Scientist: The target is an antitoxin Xre/MbcA/ParS-like toxin-binding domain-containing protein from Enterobacterales.

Target sequence: MKNPSAVPNRWKHESKIFAVPSKGKDLYPDYALDAGGQPLPLVRRILEIFDGSKTPWSLAFWFGLPNSWLGSKKPKDLLASDPEAVLKAAAMDKEGPVHG

Starting minibinder: PSLFERMRAIVKEVARDFRNIPKGYGYDTMVEMFTELGKIMGLSEEELEEVIREGKEAWEKALQ

Predicted starting complex, target first:
């Protein structure tokens, strides 16, 4: 799928993908879709781990920034090659700072 | 690079994955992105206010 704005809103509401707002539109990340334009199942599992705890741009930064649990690799770059490591990183980052 | 320049570079890099964002940020979108990135980086409220102010100035200058 070459047009990110064409991604159905239902996938966002079903937690299969996330979107970032821009100028009144929802934009979806290219890395969250397979070659056929369908949501990657791994992305849904990651979103389930976060369980709504991250805002859209916080999710975008999480996927797109070097992650210490991944040896400074970006989660988006390991979605295919090391899905178990990405899931572990999401679980570890969901914990965040320990609450007393 | 300055804190602002580092944050701007990160924002630009991350936004590329969303194909239609990089060119047309509105002010509100820019503030939202810097706020969320600032939380991730652990910026103080003062640091965040400064980088948002610098972003506003750069955005306004680019419109002239």
């Amino acid at each position: 799928m070459k047009n990110p704005s064409a991604v159905p809103n239902r996938w966002k509401h079903e937690s299969k993908i996330f979107a970032v707002p821009s100028k009144g539109k929802d934009l979806y990340p290219d890395y969250a879709l397979d070659a056929g334009g369908q949501p990657l199942p791994l992305v849904r599992r990651i979103l389930e781990i976060f369980d709504g705890s991250k805002t859209p741009w916080s999710l975008a930064f999480w996927f797109g920034l070097p992650n210490s649990w991944l040896g400074s690799k970006k989660p988006k770059d390991l979605l295919a090659s090391d899905p178990e490591a990405v899931l572990k990183a999401a679980a570890m980052d969901k914990e965040g700072p320990v609450h007393g | 690079p300055s804190l602002f320049e580092r944050m701007r570079a990160i924002v630009k890099e991350v936004a590329r994955d969303f194909r239609n964002i990089p060119k047309g940020y509105g002010y509100d979108t820019m503030v939202e992105m810097f706020t969320e990135l600032g939380k991730i980086m652990g910026l103080s409220e003062e640091e965040l206010e400064e980088v948002i102010r610098e972003g506003k100035e750069a955005w306004e200058k680019a419109l002239q």

Colleague: Nobody has measured binding here; every structure and effect comes from computational prediction.

Scientist: Take F18N with R19L. Binder loop residue Phe18 nestles among the target's Phe18, Val20, Leu27, Tyr28, Pro29 and Ala60, while Arg19 grazes target Asp30. Is predicted affinity enhanced over the starting design, our reference?

Colleague: No, it is diminished, and no reliable binding mode emerges. Small, polar asparagine probably suits that hydrophobic pocket poorly, though R19L may contribute.

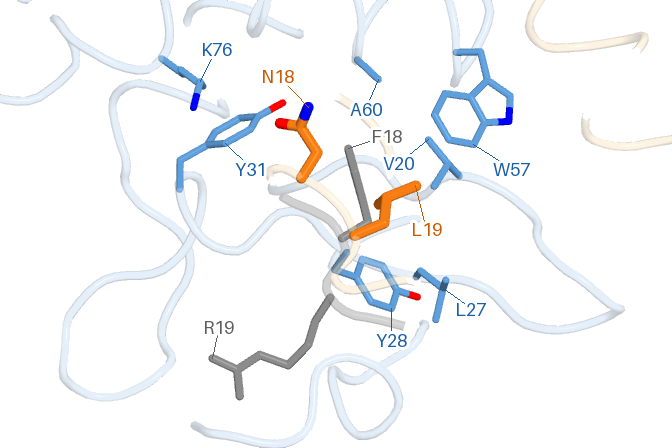
F18N and R19L overlaid on the reference pose near target Val20, Leu27 and Tyr28, with old side chains gray, new ones orange and target residues blue. Throughout, dashed lines are the polar contacts of just the one model drawn; the description keeps to bonds found in a majority of the models.

Scientist: What's the outcome of G26P with E32R? Both lie in the binder's second helix, Gly26 brushing target Lys23 and Glu32 resting on target Trp57.

Colleague: A large reduction in predicted binding, with the binder's placement uncertain. Proline could strain the backbone, or the charge reversal could be unwelcome.

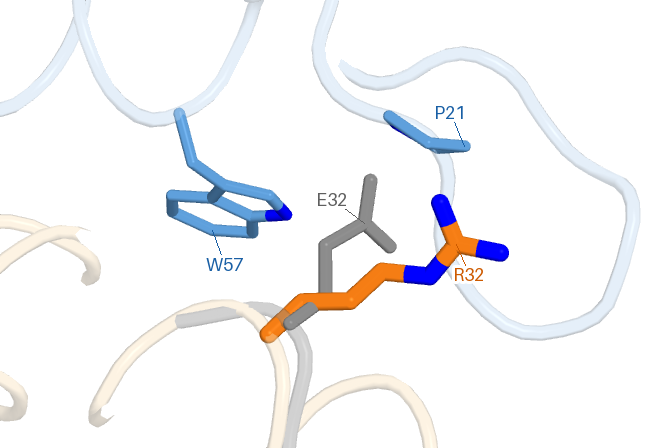
E32R beside target Pro21 and Trp57.

Scientist: In F18L, N20Y and I40L, Phe18 is the pocket residue, Asn20 skims target Leu27, and Ile40 in the second helix meets target Phe61. Does this variant bind more tightly?

Colleague: No, modelled binding is far weaker, without a dependable pose. Leucine may underfill the pocket despite being hydrophobic, but the other mutations cloud that reading.

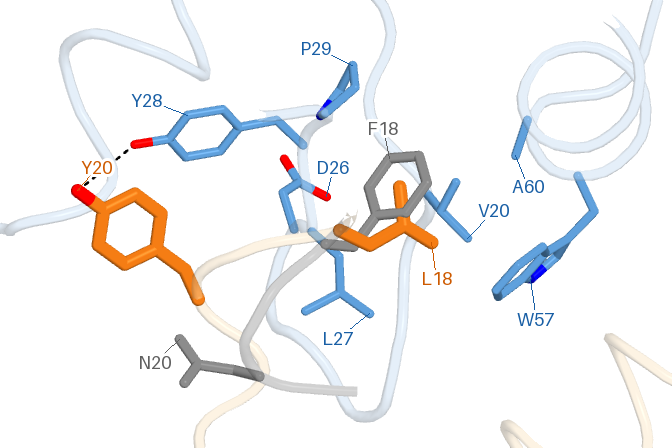
F18L and N20Y near target Val20, Leu27, Tyr28 and Pro29.

Scientist: Can I order R19F with G55A without worrying about losing binding? Arg19 only grazes target Asp30, and Gly55 in the third helix has no lasting target contact.

Colleague: Yes, binding is predicted to improve, so this becomes the reference. Phe19 lies against target Leu27, while binder Phe18 gains target Trp57 and Met33 gains target Phe61. Ala55 stays off the interface but may steady its helix. Either mutation could be responsible.

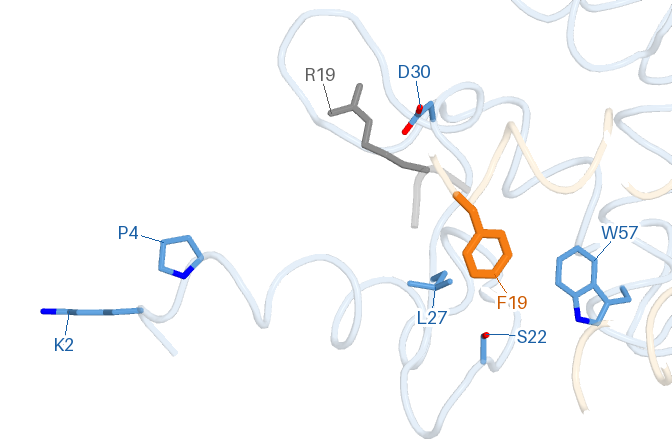
R19F near target Leu27 and Asp30.

Scientist: True or false: F19S with L37K would favor binding. Phe19 covers target Leu27, and Leu37 in the second helix sits on target Phe61.

Colleague: False; the pair is predicted to disfavor it strongly. Lys37 still reaches target Phe61 and adds Leu65, but Ser19 merely brushes target Asp30, and binder Phe18 loses target Trp57. Reduced packing around the loop may contribute.

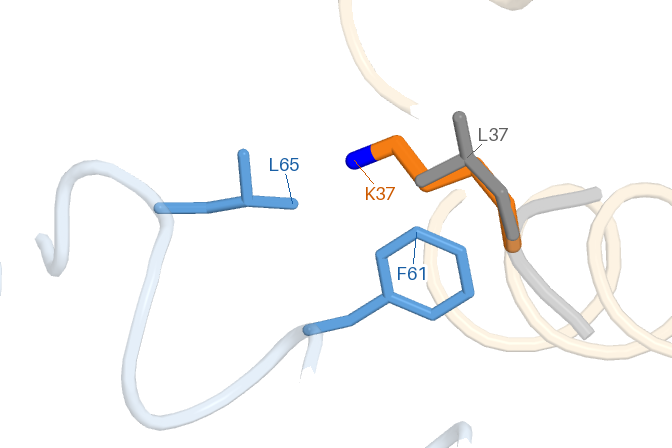
L37K against target Phe61 and Leu65.

Scientist: Summarise the consequence of K12Q, F19S and L37K. The latter two replace the same contacts with target Leu27 and Phe61; Lys12 in the first helix has no regular partner.

Colleague: Greatly reduced binding in the model. Ser19 skims target Asn3 and Asp30, Lys37 keeps target Phe61, and binder Val14 trades target Gly64 for Leu65. Gln12 stays clear of the target and offers no rescue.

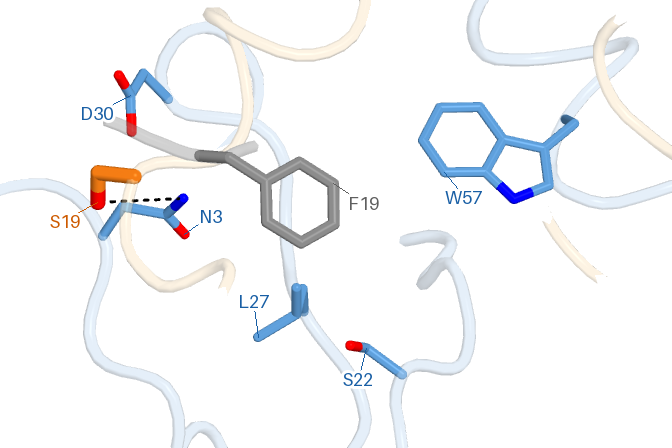
F19S near target Asn3, Leu27 and Asp30.

Scientist: Do I10V, M33I and L37H enhance affinity? All three original residues touch target Phe61, with Ile10 in the first helix also reaching Leu65, and Met33 in the second reaching Trp57.

Colleague: No, predicted affinity falls sharply and the pose is unresolved. Reshaping so much of the cover over Phe61 plausibly spoils the fit.

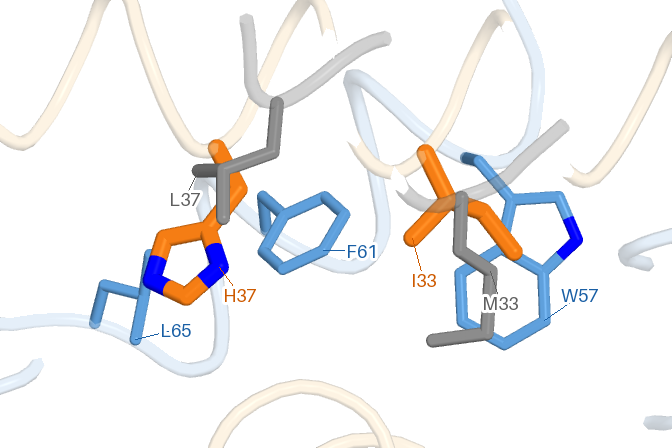
M33I and L37H by target Trp57, Phe61 and Leu65.

Scientist: What's the outcome of E32D, M33E and L37W? Glu32 contacts target Trp57, Leu37 contacts Phe61, and Met33 spans both rings.

Colleague: A steep predicted reduction, with no trustworthy placement. Glu33 would put a charge against aromatic surface and Trp37 could crowd it, though their effects can't be separated from Asp32's.

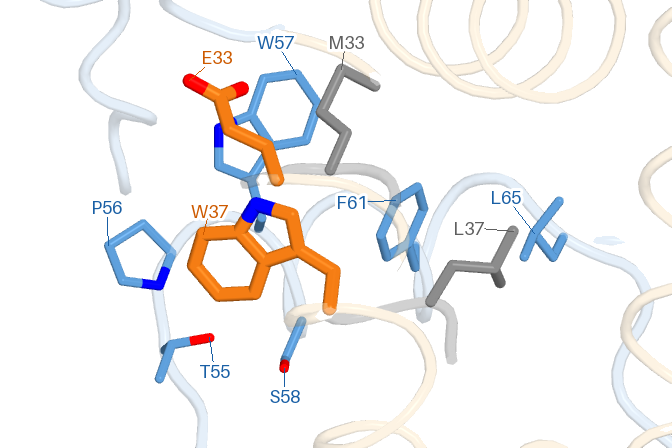
L37W and M33E near target Trp57 and Phe61.

Scientist: Consider D17N, M33V and E36R. Asp17, in the first helix, has a salt bridge to target Lys76, packing with Tyr31 and a backbone hydrogen bond to Asp30. Met33 and Glu36 touch target Trp57 and Phe61, and Glu36 hydrogen-bonds to target Thr55. Is binding tighter?

Colleague: No, it is computed to be much weaker, with no settled pose. Neutral asparagine cannot keep the salt bridge, and valine has less reach than methionine. Any of the three mutations might contribute.

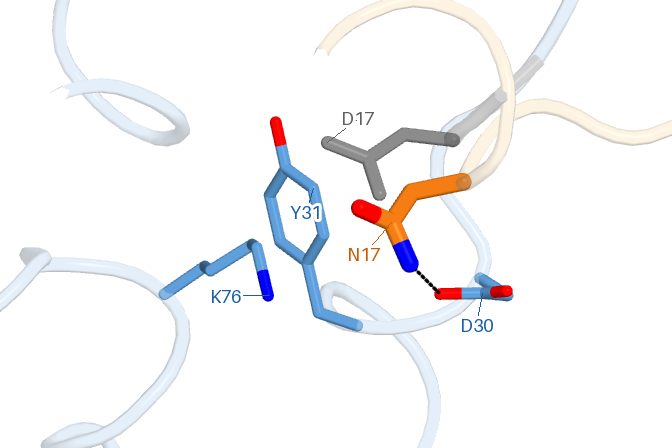
D17N near target Asp30, Tyr31 and Lys76.

Scientist: Could I safely order F18G, E32F and E36H? Phe18 fills its pocket, Glu32 leans on target Trp57, and Glu36 contacts target Thr55, Trp57 and Phe61.

Colleague: No, expect a severe drop; the model cannot place the binder reliably. Glycine would empty the pocket and loosen the loop, a plausible cause even with both glutamates also replaced.

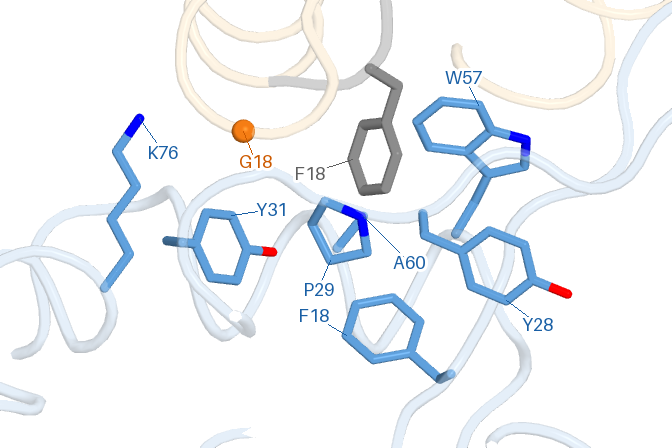
F18G overlaid on the reference pose among target Phe18, Tyr28, Pro29 and Ala60.

Scientist: True or false: F19S, T29L and L37K would favor binding. Phe19 rests on target Leu27 and Leu37 on Phe61. Thr29, in the second helix, hydrogen-bonds to target Ser22 and touches Trp57.

Colleague: True, by prediction, and this becomes the reference. The pose shifts. Leu29 lies on target Trp57, Lys37 retains Phe61, and Ser19 hydrogen-bonds to target Asp30, including through backbone. Binder Tyr25 now bonds to target Ser22, while binder Phe18 loses target Phe18 and Ala60.

F19S with L37K fares badly without T29L, so leucine makes the difference in this background. Its larger nonpolar side chain may seat better on Trp57, letting the loop settle against Asp30.

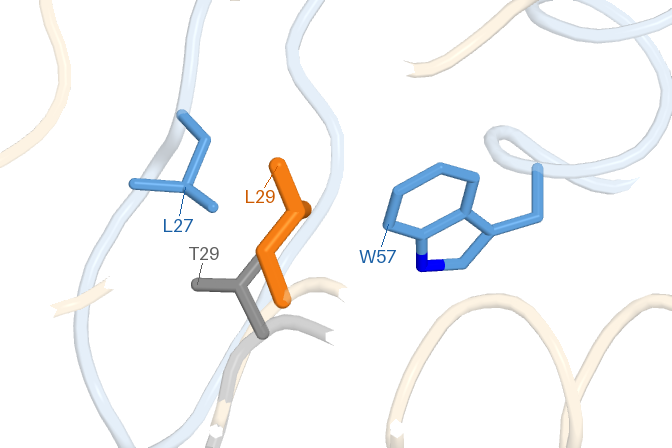
T29L near target Leu27 and Trp57, with the old binder overlaid on the new pose.

Scientist: Summarise I10T, E32Y and M33K. Ile10 touches target Phe61 and Leu65, Met33 spans target Trp57 and Phe61, and Glu32 now contacts target Ser22 and hydrogen-bonds to Trp57.

Colleague: Much reduced predicted binding, and an uncertain pose. Threonine and lysine bring polarity to a hydrophobic patch, while tyrosine may not reproduce glutamate's hydrogen bond.

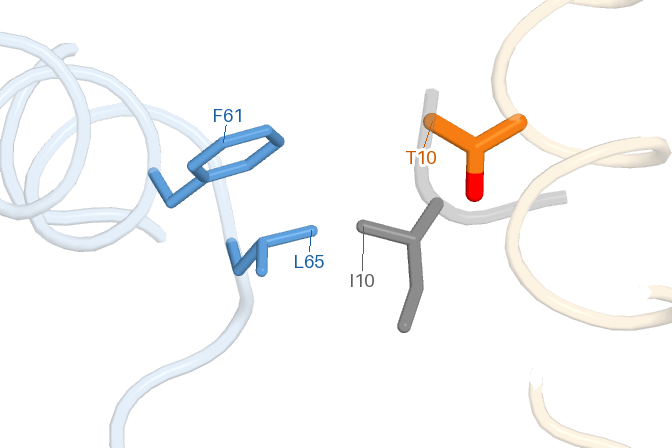
I10T overlaid on the reference pose beside target Phe61 and Leu65.

Scientist: Do Y25N, E32R and M33F enhance affinity? Tyr25, in the second helix, bonds to target Ser22 and lies against Leu27. Glu32 bonds to target Trp57, and Met33 covers that ring and Phe61.

Colleague: No, computed affinity is greatly diminished, without a credible pose. Arginine cannot accept the tryptophan's hydrogen bond, and asparagine lacks tyrosine's reach. The blame may be shared.

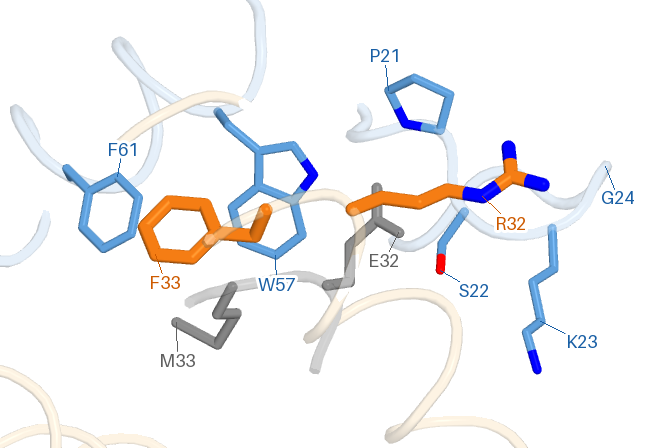
M33F and E32R overlaid on the reference pose near target Ser22, Trp57 and Phe61.

Scientist: What's the outcome of I10V with I40T? Ile10 contacts target Phe61 and Leu65, and Ile40 contacts target Ser58 and Phe61.

Colleague: A reduction in predicted binding. Val10 keeps both partners, while Thr40 hydrogen-bonds to Ser58 but leaves Phe61. The new bond apparently doesn't repay the nonpolar surface trimmed from these positions.

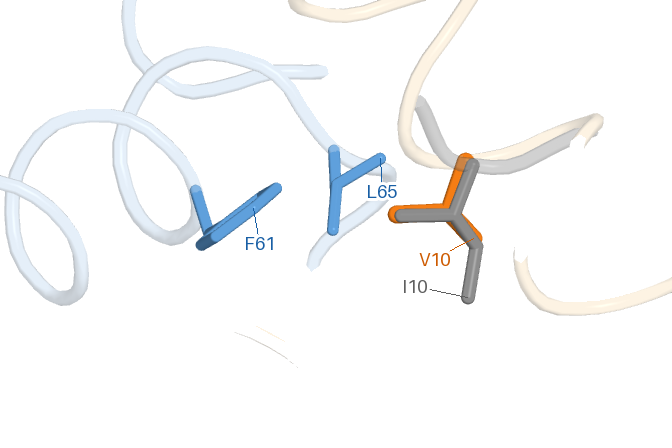
I10V beside target Phe61 and Leu65.

Scientist: Do R16D, D28A and I40M tighten binding? Arg16 in the first helix grazes target Asp30, Asp28 in the second forms a salt bridge with target Lys23, and Ile40 meets target Ser58 and Phe61.

Colleague: No, predicted binding is far weaker. Met40 keeps the same partners, but Ala28 touches Lys23 without the salt bridge, and Asp16 brings negative charge near Asp30. Binder Glu32 also loses its bond to target Trp57. Poorer electrostatics is a reasonable guess.

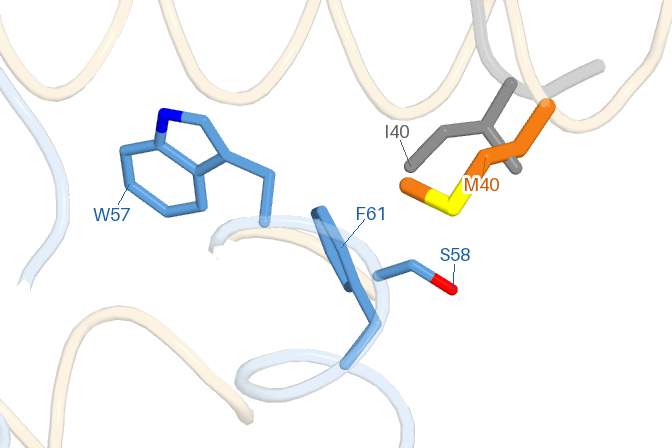
I40M near target Trp57, Ser58 and Phe61.

Scientist: Can I order M33F, E36R and K37G without losing binding? Met33 spans target Trp57 and Phe61, Glu36 touches Trp57, and Lys37 touches Phe61.

Colleague: No, binding is expected to drop. Phe33 and Arg36 keep those partners, but Gly37 hardly reaches Phe61. Binder Glu13 gains a salt bridge to target Lys76, yet binder Phe18 and Leu29 leave target Trp57, and Tyr25 leaves target Leu27. The lost packing probably outweighs the gain, and glycine may weaken the helix.

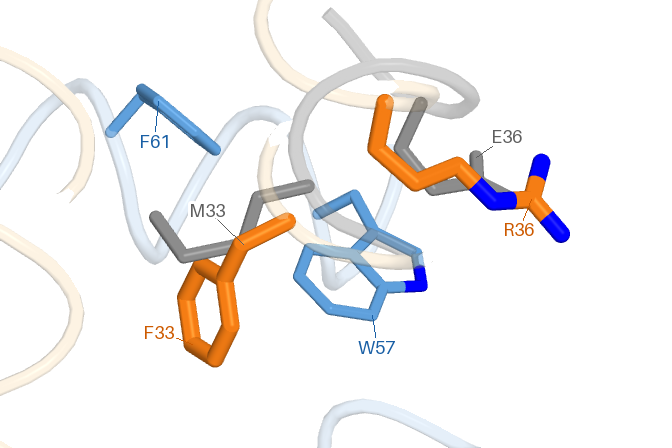
M33F and E36R against target Trp57 and Phe61.

Scientist: True or false: F18L, Y25F and L29F would favor binding. Phe18 contacts target Val20, Leu27, Tyr28, Pro29 and Trp57. Tyr25 meets target Ser22 and Leu27, and Leu29 sits on Trp57.

Colleague: False; they strongly disfavor it in the prediction, leaving the pose in doubt. Phe25 lacks tyrosine's hydrogen-bonding hydroxyl, and exchanging leucine and phenylalanine at the other sites may spoil the fit around Trp57.

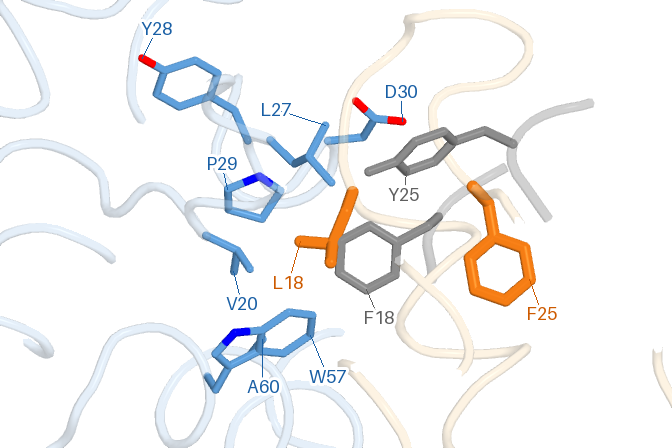
F18L and Y25F near target Val20, Leu27 and Trp57.

Scientist: Summarise D17E with E36R. Asp17 engages target Asp30, Tyr31 and Lys76, while Glu36 rests on target Trp57.

Colleague: Heavily reduced predicted binding, with no convincing pose. Arg36 is compatible with a pose alongside M33F and K37G, so suspicion leans toward D17E. Glutamate keeps the charge but may be too long to preserve both the salt bridge and the backbone bond.

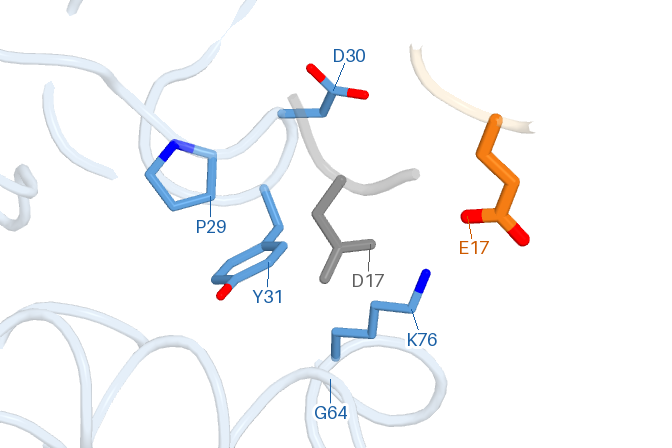
D17E overlaid on the reference pose near target Asp30, Tyr31 and Lys76.

Scientist: Which design is best overall?

Colleague: The one carrying R19S, T29L, L37K and G55A relative to the start. It is predicted to bind far better, with a confidently modelled interface.

Final sequence: PSLFERMRAIVKEVARDFSNIPKGYGYDLMVEMFTEKGKIMGLSEEELEEVIREAKEAWEKALQ

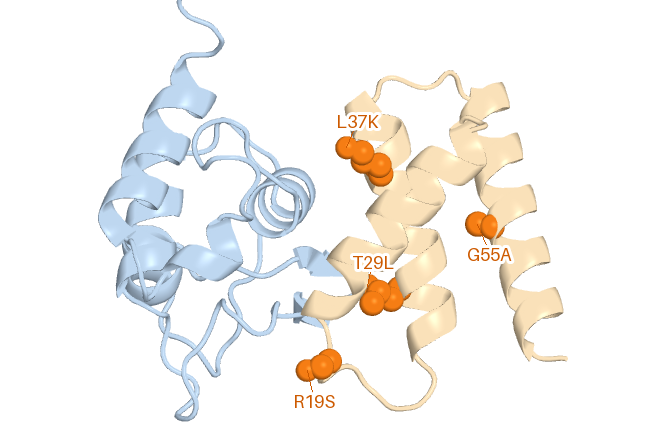
The final complex, with the target pale blue, the binder pale orange and side chains that differ from the start as orange spheres.

Scientist: What does this target want from a binder?

Colleague: The predictions favor nonpolar cover for target Trp57, Phe61 and Leu65, supplied by binder Ile10, Val14, Leu29, Met33 and Ile40, with binder Phe18 in the pocket by target Val20, Leu27, Tyr28 and Pro29. Leu29 has the clearest support, since Ser19 and Lys37 succeed only in its company.

Around that core, they favor short, acidic Asp17 at target Lys76, Glu13 at target Lys74 and Asp28 at target Lys23. Hydrogen bonds run from binder Ser19 to target Asp30, Tyr25 to target Ser22 and Glu32 to target Trp57.

They argue against shrinking Phe18, replacing Asp17 or Glu32, putting charge at binder position 33, or thinning the cover over target Phe61. Those mutations all come in combinations, so each individual warning remains an inference.